The starting design is a 94-residue minibinder that rests its first and third helices against a lipoprotein from Gammaproteobacteria.

Target: MRKFMLFLLPLFIAACAASGEQRDKFDEMAVYDRHAGATQSWVRYTSIRNWYAVGIHSVVFEMDRNRHYLVELIGPCDLDLDSAIAMRLVNTRRNVLSEFDRVVVGGQQCQIQSIRRLDLEAVQAELEDKDRSLPDGQGSLETETDQSSGGT

Starting design: DELLEMRLRFFEQIYEDAEKVVKEAKKKLDLSNPEQKALFEALKEKKEEIKEIVKEAKEVLKNDPSEETFKKGKSVLLPVVKSLYGLYEAVKAV

Predicted complex (target, then binder):
């Protein structure tokens, strides 16, 4: 069926060119997933020094004492996440990031889906093996503690 | 049981956000346009699907209030919620 294979080849070439770069971004998310630990319900922090989006639905938070967390989001905010320059964390307890908190980007909200400790040194090493680097920080972070459910 | 209440609230919030999305879509879409009406009906259908999944996830969690049950409910819900927000992206492009 040599003629049949020739018909498929042009379609694949066009499709591959259009989607190649998007597959590379998806592969970067897999690197982060590989170096993230088990889910945890909450983490205490003194400061959040930096943040950046990874993939479509996730954020890395850099906290005090060289701690990093991979946070998966669910909600409309992820449509603007990769281009955002400002984020607002709405937590229920001061200095706590929890699975019940929300983030606001561009006036849109997302629920936190999961929080996992991230071995960012391992991520960096794997990316460098592929001639890539960690993203820079994306912008400002504000925190707002919303205690309507029983916090301080 | 405070943890159970927070987990039930998590599911309810996902549905409330879906309701809000459909409400905002109704304000923005021109329902006399057949393509925009079809988009709105698709959003409503996904919201109803989310409603039923949230209802079931809450009932199962009340009967077995474990972390595993909560995580399973989230894993069933997540693809449908992502589908809703994919449709909502098309609304924002109008």
């Amino acid at each position: 069926m040599r003629k049949f294979m020739l018909f498929l080849l042009p379609l694949f070439i066009a499709a591959c060119a259009a989607s190649g770069e998007q597959r590379d971004k998806f592969d970067e998310m897999a690197v982060y997933d590989r170096h993230a630990g088990a889910t945890q319900s909450w983490v205490r922090y003194t400061s959040i020094r930096n943040w950046y989006a990874v993939g479509i639905h996730s954020v890395v938070f850099e906290m005090d004492r060289n701690r990093h967390y991979l946070v998966e989001l669910i909600g409309p905010c992820d449509l603007d996440l990769d281009s955002a320059i400002a984020m607002r964390l709405v937590n229920t307890r001061r200095n706590v990031l929890s699975e019940f908190d929300r983030v606001v980007v561009g006036g849109q909200q997302c629920q936190i889906q999961s929080i996992r400790r991230l071995d960012l040194e391992a991520v960096q090493a794997e990316l460098e093996d592929k001639d890539r680097s960690l993203p820079d920080g994306q912008g400002s972070l504000e925190t707002e503690t919303d205690q309507s459910s029983g916090g301080t | 049981d405070e943890l159970l209440e927070m987990r039930l609230r998590f599911f309810e919030q996902i549905y409330e956000d879906a309701e809000k999305v459909v409400k905002e879509a109704k304000k923005k879409l021109d329902l006399s346009n057949p393509e925009q009406k079809a988009l709105f009906e698709a959003l409503k259908e996904k919201k109803e699907e989310i409603k039923e999944i949230v209802k079931e996830a809450k009932e199962v969690l009340k009967n077995d209030p474990s972390e595993e049950t909560f995580k399973k409910g989230k894993s069933v819900l997540l693809p449908v919620v992502k589908s809703l927000y994919g449709l909502y992206e098309a609304v924002k492009a109008v």

On helix 1, binder L3, M6 and R7 gather around target F100, while F10 and I14 meet target Q111. On helix 3, binder L78 and V81 cover target I74, Y85 lies over target G75 and P76, and E89 touches target L79. Binder K74 and K92 form salt bridges with target E99 and D80, respectively.

None of these binders has been made or tested; every structure and binding effect is computed. Each candidate carries replacements in the reference, the best design so far, which is initially the starting design.

## Candidate 1

Q: Would F70→W/L78→N make a stronger or a weaker candidate for binding the target?

A: Weaker, by the prediction. In the reference, helix 3 grazes target E99 with F70 and covers target I74 with L78. The candidate has no reliable placement, so its contacts are unknown. Polar asparagine may suit isoleucine poorly, but the bulkier tryptophan could also be responsible.

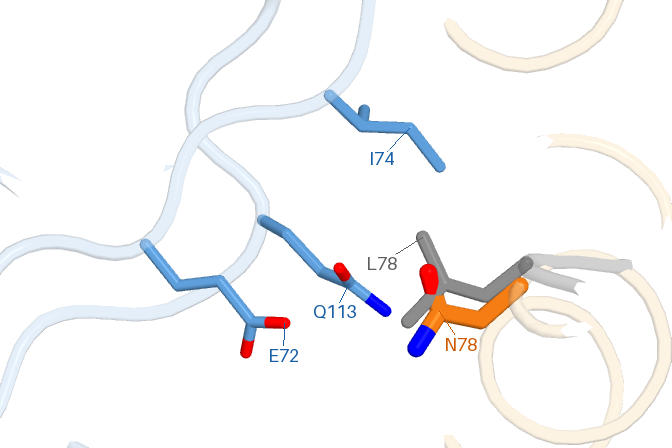
Binder L78→N near target E72, I74 and Q113, with the old side chain gray, the new one orange and target residues blue. In every panel, a dashed line is a polar contact in that particular model; the text counts only contacts that most of the models share.

## Candidate 2

Q: State whether K20→I/Y85→Q is predicted to be favourable or unfavourable for binding.

A: Unfavourable. Binder position 20, on helix 1, has no steady partner as lysine but reaches target P76 as isoleucine. Position 85 leaves target G75 and P76 for I74 and a hydrogen bond with H57. Binder D17 gains contact with P76, but L78 loses target I74 and K71 loses its hydrogen bond to target T39. The rearrangement may cost more than it returns, though neither replacement can be singled out.

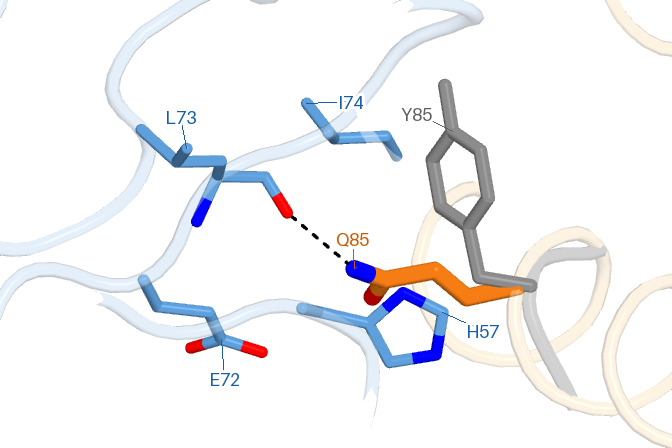
Binder Y85→Q near target H57, E72, L73 and I74, with the old binder laid onto the new pose.

## Candidate 3

Q: Predicted gain, loss or no change from K74→R/E89→L?

A: Loss. In the reference, binder K74 pairs with target E99 and hydrogen-bonds to the backbone of target Q113, while E89, farther along helix 3, touches target L79. Arginine keeps the charge and leucine seems a natural partner for L79, yet the candidate cannot be placed with confidence. This pair alone does not reveal why.

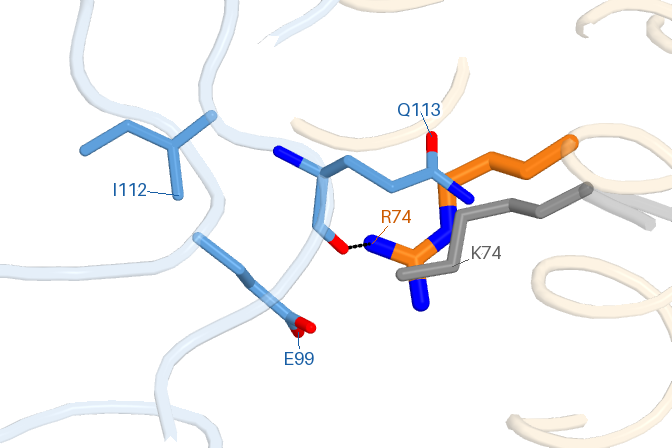
Binder K74→R near target E99, I112 and Q113.

## Candidate 4

Q: Report the expected binding outcome of D17→Y/K82→N relative to the reference.

A: Likely much impaired. Binder D17 on helix 1 has no steady partner, and K82 on helix 3 only brushes target H57 and E72. No dependable bound arrangement emerges after the replacements. Crowding by tyrosine or the loss of a positive charge near E72 might matter, but such faint original contacts do not explain so large a drop.

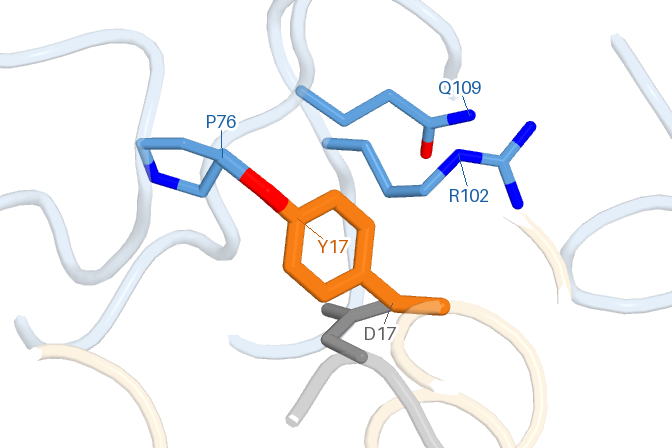
Binder D17→Y near target P76, R102 and Q109.

## Candidate 5

Q: In your opinion, does K20→R/E89→F push the predicted affinity up or down?

A: Neither direction, it seems. Arginine at binder position 20 only skims target P76, Q108 and Q109, where lysine had no steady contact. Phenylalanine at 89 touches target L79, just as glutamate does. The pair adds little to the interface, and the reference stays.

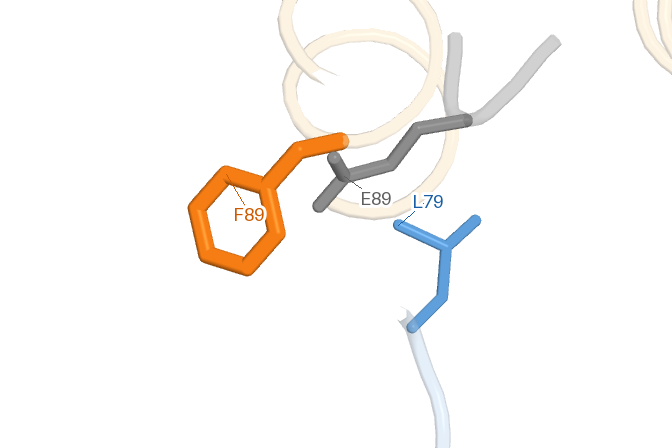
Binder E89→F beside target L79.

## Candidate 6

Q: Might you tell me if L78→I/V81→H makes this a weaker binder of the target?

A: Yes, a much weaker one in the prediction. Binder L78 and V81 lie a helical turn apart and share target I74. With both replaced, the binder's placement becomes uncertain. Isoleucine branches closer to the backbone than leucine, and histidine is larger and more polar than valine, so either could spoil this hydrophobic fit.

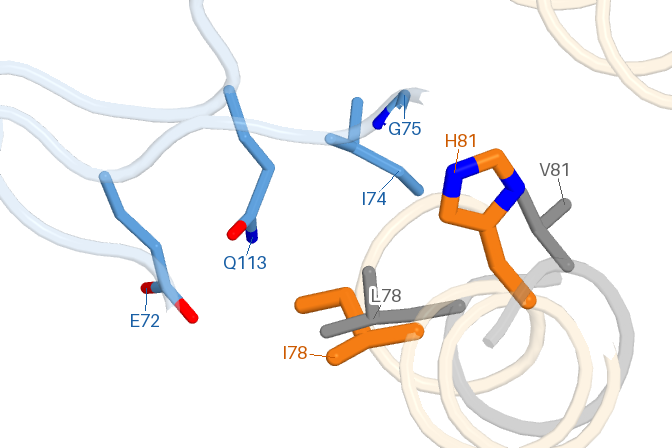
Binder L78→I/V81→H near target E72, I74, G75 and Q113.

## Candidate 7

Q: Would K74→R alone give a stronger or a weaker candidate?

A: Far weaker, the modelling suggests. No trustworthy pose remains to show whether arginine keeps the lysine's links to target E99 and the Q113 backbone. This replacement is harmful by itself and could account for the loss in candidate 3. Positive charge appears insufficient here; the broad guanidinium group may not fit where lysine's compact tip does.

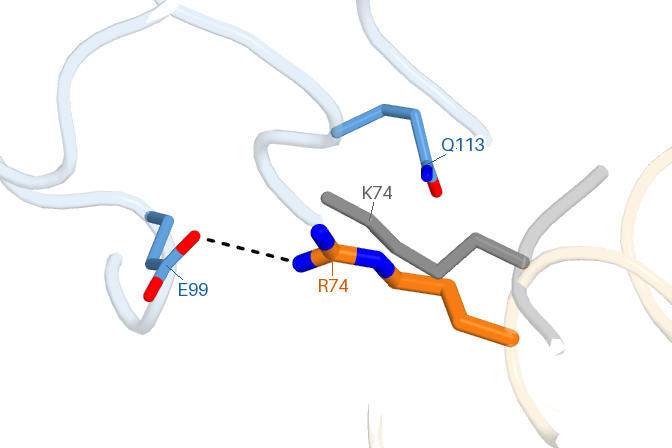
Binder K74→R near target E99 and Q113.

## Candidate 8

Q: State whether K74→Q is expected to be favourable or unfavourable for binding.

A: Unfavourable. Glutamine can donate hydrogen bonds, but it is shorter than lysine and cannot form the salt bridge with target E99. Again the bound position is unresolved. Taken with the arginine result, this suggests that binder position 74 needs both the charge and the shape of lysine.

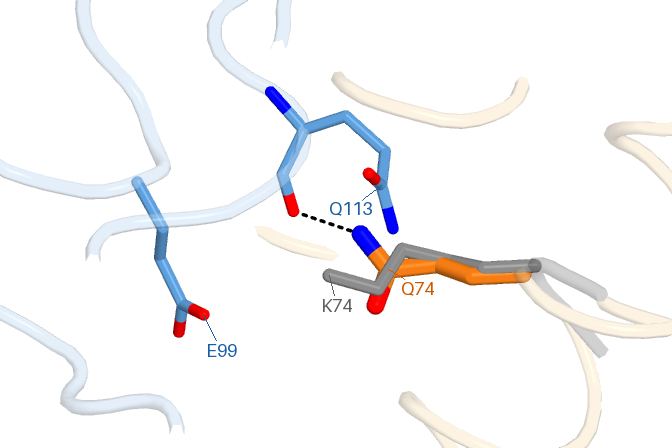
Binder K74→Q near target E99 and Q113.

## Candidate 9

Q: Gain, loss or no change in computed binding from L78→F/E89→R?

A: Gain. Binder F78 keeps the contact with target I74 and extends to Q113 on the neighbouring stretch of strand. Binder R89 still touches target L79 and adds a salt bridge with target D78, trading an acid for a base beside an acidic patch. These additions seem to outweigh the lost hydrogen bonds from binder K71 to target T39 and from binder K74 to the Q113 backbone. The credit cannot be divided, and both replacements enter the reference.

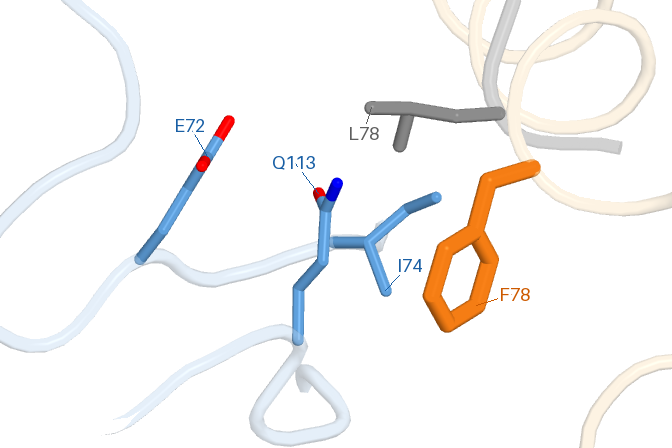
Binder L78→F near target E72, I74 and Q113.

## Candidate 10

Q: Report how Q13→N is expected to bind relative to the reference.

A: Likely comparable. Binder Q13, on helix 1, lies against target R102, whereas the shorter asparagine makes only glancing contact with R102 and Q111. The glutamine's contact therefore seems to contribute little. The reference is unchanged.

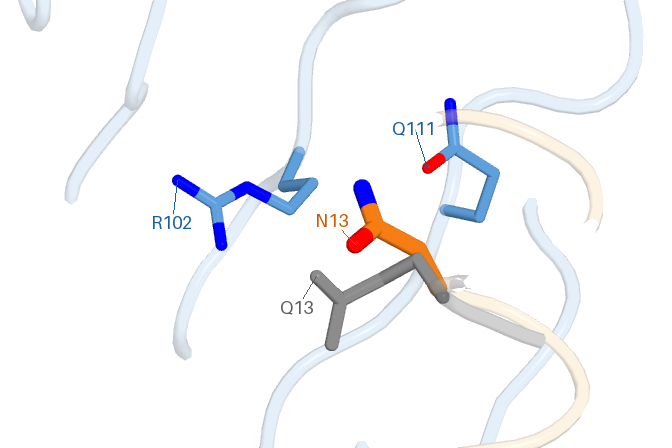
Binder Q13→N near target R102 and Q111.

## Candidate 11

Q: I'd welcome your opinion on whether K82→R pushes the modelled affinity up or down.

A: Up, by a large margin. In the current reference, binder K82 forms a salt bridge with target E72. Arginine keeps it, adds another with target D78, hydrogen-bonds to target Q113 and the L73 backbone, and lies against H57 and I74. On helix 1, binder F10 and I14 gain backbone hydrogen bonds with target Q111, which Q13 now also touches.

Arginine's wide, charged head can donate hydrogen bonds in several directions, which probably suits this cluster of acids and other acceptors. R82 is carried forward.

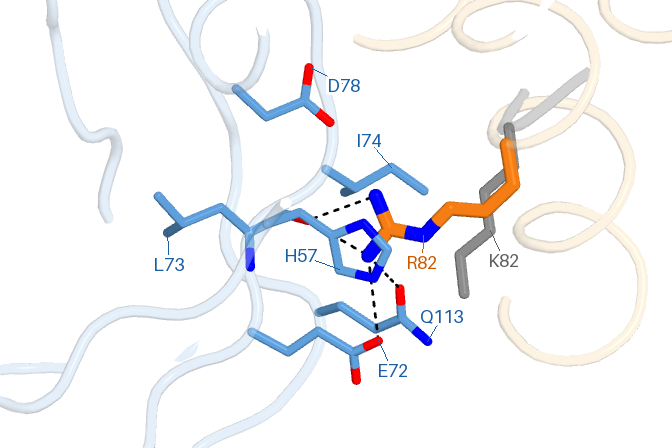
Binder K82→R among target H57, E72, L73, I74, D78 and Q113.

## Candidate 12

Q: I was wondering whether Q13→G/Y85→D makes this a weaker binder of the target.

A: Not weaker; it is predicted to be stronger. Glycine at binder position 13 all but gives up target Q111. Aspartate at 85 keeps target G75, loses P76 and sits near the like charge of target D78, so the local contacts do not explain the gain.

Elsewhere, binder I14 settles against target Q111, D17 reaches target P76, and Y88 hydrogen-bonds to target Q108. Smaller side chains may let these neighbours seat better, though neither replacement is isolated. Both join the reference.

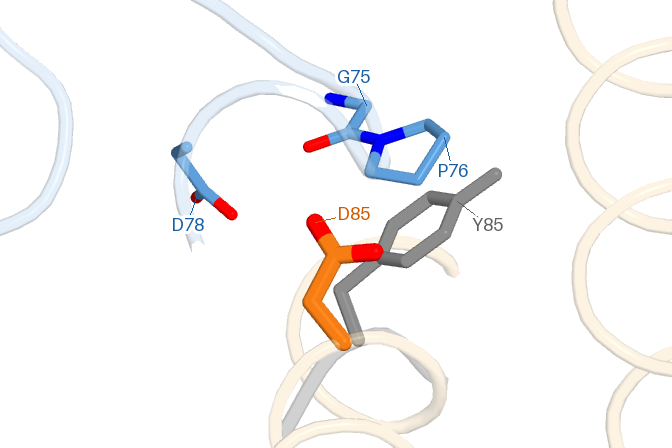
Binder Y85→D near target G75, P76 and D78.

## Candidate 13

Q: Would the Y88→R variant be a stronger or a weaker candidate for binding?

A: Much weaker, as modelled. Binder Y88, late in helix 3, rests on target P76 and L79 and hydrogen-bonds to Q108. Arginine meets target C77 and D78 instead, and the binder shifts. Despite some new contacts, binder F10 loses target F100, R82 loses target I74, and I14 loses its backbone bond with target Q111. Tyrosine's ring and hydroxyl apparently help hold both helices in place.

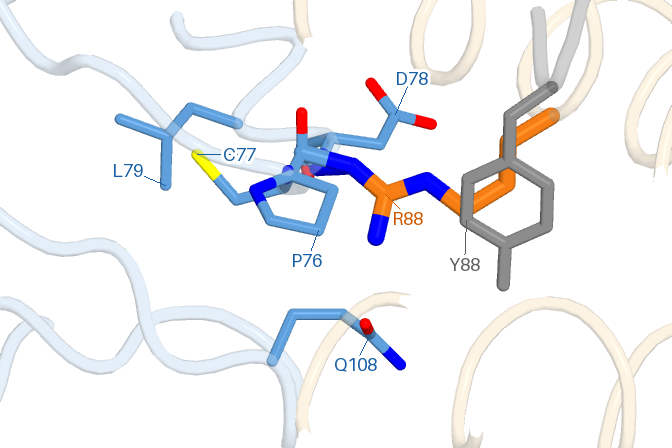
Binder Y88→R near target P76, C77, D78, L79 and Q108.

## Candidate 14

Q: State whether the predictions find E5→R/F10→Q favourable or unfavourable for binding.

A: Strongly unfavourable. Binder position 5, previously without a steady partner, merely brushes target S149. Glutamine at 10 hydrogen-bonds to the backbone of target E99 but gives up phenylalanine's contacts with F100 and Q111. Binder I14 also loses Q111, and Y88 loses target P76. Removing the aromatic ring is the likelier cause, although the pairing leaves that unproven.

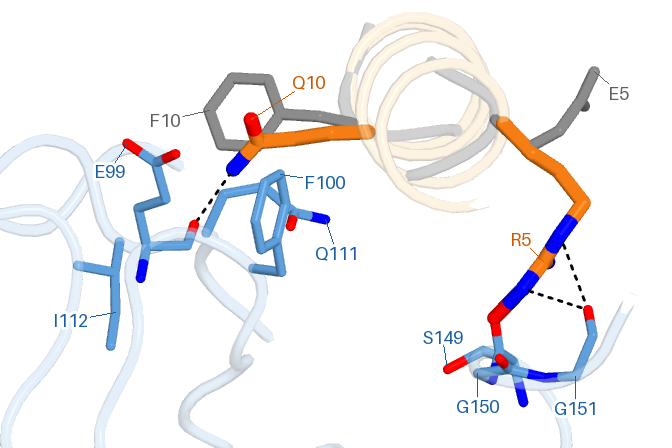
Binder E5→R/F10→Q near target E99, F100, Q111, I112 and S149.

## Candidate 15

Q: Expected gain, loss or no change from F10→M/Y88→W?

A: Loss. Binder M10 still touches target F100 and Q111, but the backbone bonds to Q111 from positions 10 and 14 disappear. Binder W88 keeps target P76 while losing L79 and the hydrogen bond to Q108. Binder D17 trades its bond with target Q109 for a salt bridge with R102. Hydrophobic character alone seems not to reproduce the original fit, though either replacement could be responsible.

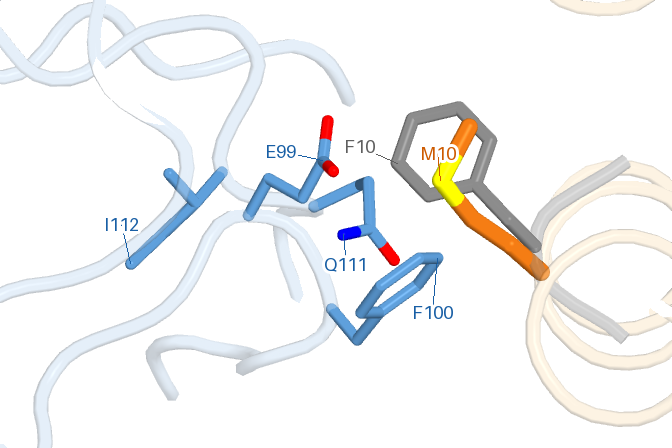
Binder F10→M near target E99, F100, Q111 and I112.

## Candidate 16

Q: Report the expected binding outcome of M6→R/F10→W against the reference.

A: Likely impaired. Binder R6 touches target F100 as methionine does. Binder W10 keeps phenylalanine's contacts and adds target I74 and a hydrogen bond to the I112 backbone, while binder K71 and K74 regain their earlier hydrogen bonds. However, binder R82 loses its links to target E72 and the L73 backbone, and I14 loses its backbone bond with Q111. The larger ring may disturb the R82 network, but a cost from R6 cannot be excluded.

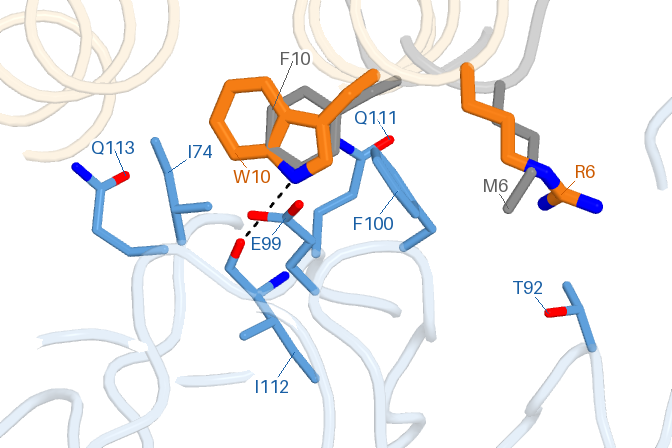
Binder M6→R/F10→W near target I74, E99, F100, Q111, I112 and Q113.

## What the target favors

The best design is candidate 12, carrying Q13→G/L78→F/K82→R/Y85→D/E89→R. It is predicted to bind far better than the start, with a confidently modelled interface.

Final design: DELLEMRLRFFEGIYEDAEKVVKEAKKKLDLSNPEQKALFEALKEKKEEIKEIVKEAKEVLKNDPSEETFKKGKSVLFPVVRSLDGLYRAVKAV

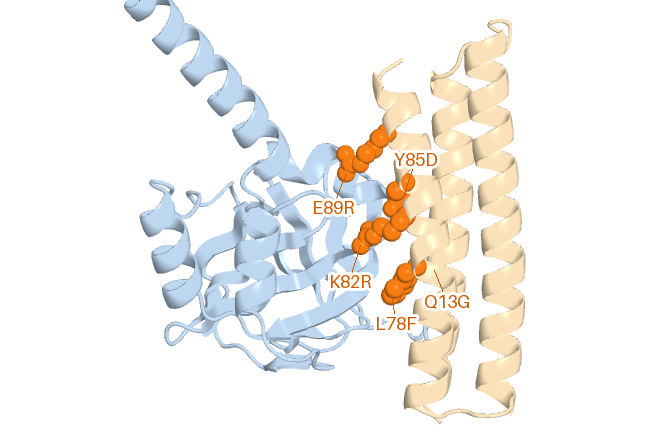
The final complex, with the target pale blue, the binder pale orange and side chains that differ from the start as orange spheres.

On binder helix 3, the predictions most clearly favor arginine at 82, between target E72 and D78. They also favor lysine at 74 facing target E99, and tyrosine at 88 spanning target P76, L79 and Q108. Hydrophobic F78 and V81 cover target I74, while binder R89 and K92 complement target D78 and D80.

On helix 1, the predictions favor phenylalanine at 10, between target F100 and Q111, with binder I14 also against Q111. Small residues at binder positions 13 and 85 are favored as a pair, as are F78 and R89.

The predictions argue against arginine or glutamine at binder position 74 and arginine at 88. With less certainty, because the replacements come in pairs, they discourage polar residues over target I74 at binder positions 78 and 81, and glutamine, methionine or tryptophan at 10. Even a similar side chain needs the right shape, and added contacts may not pay if they disturb the network around binder R82 or the bonds to target Q111.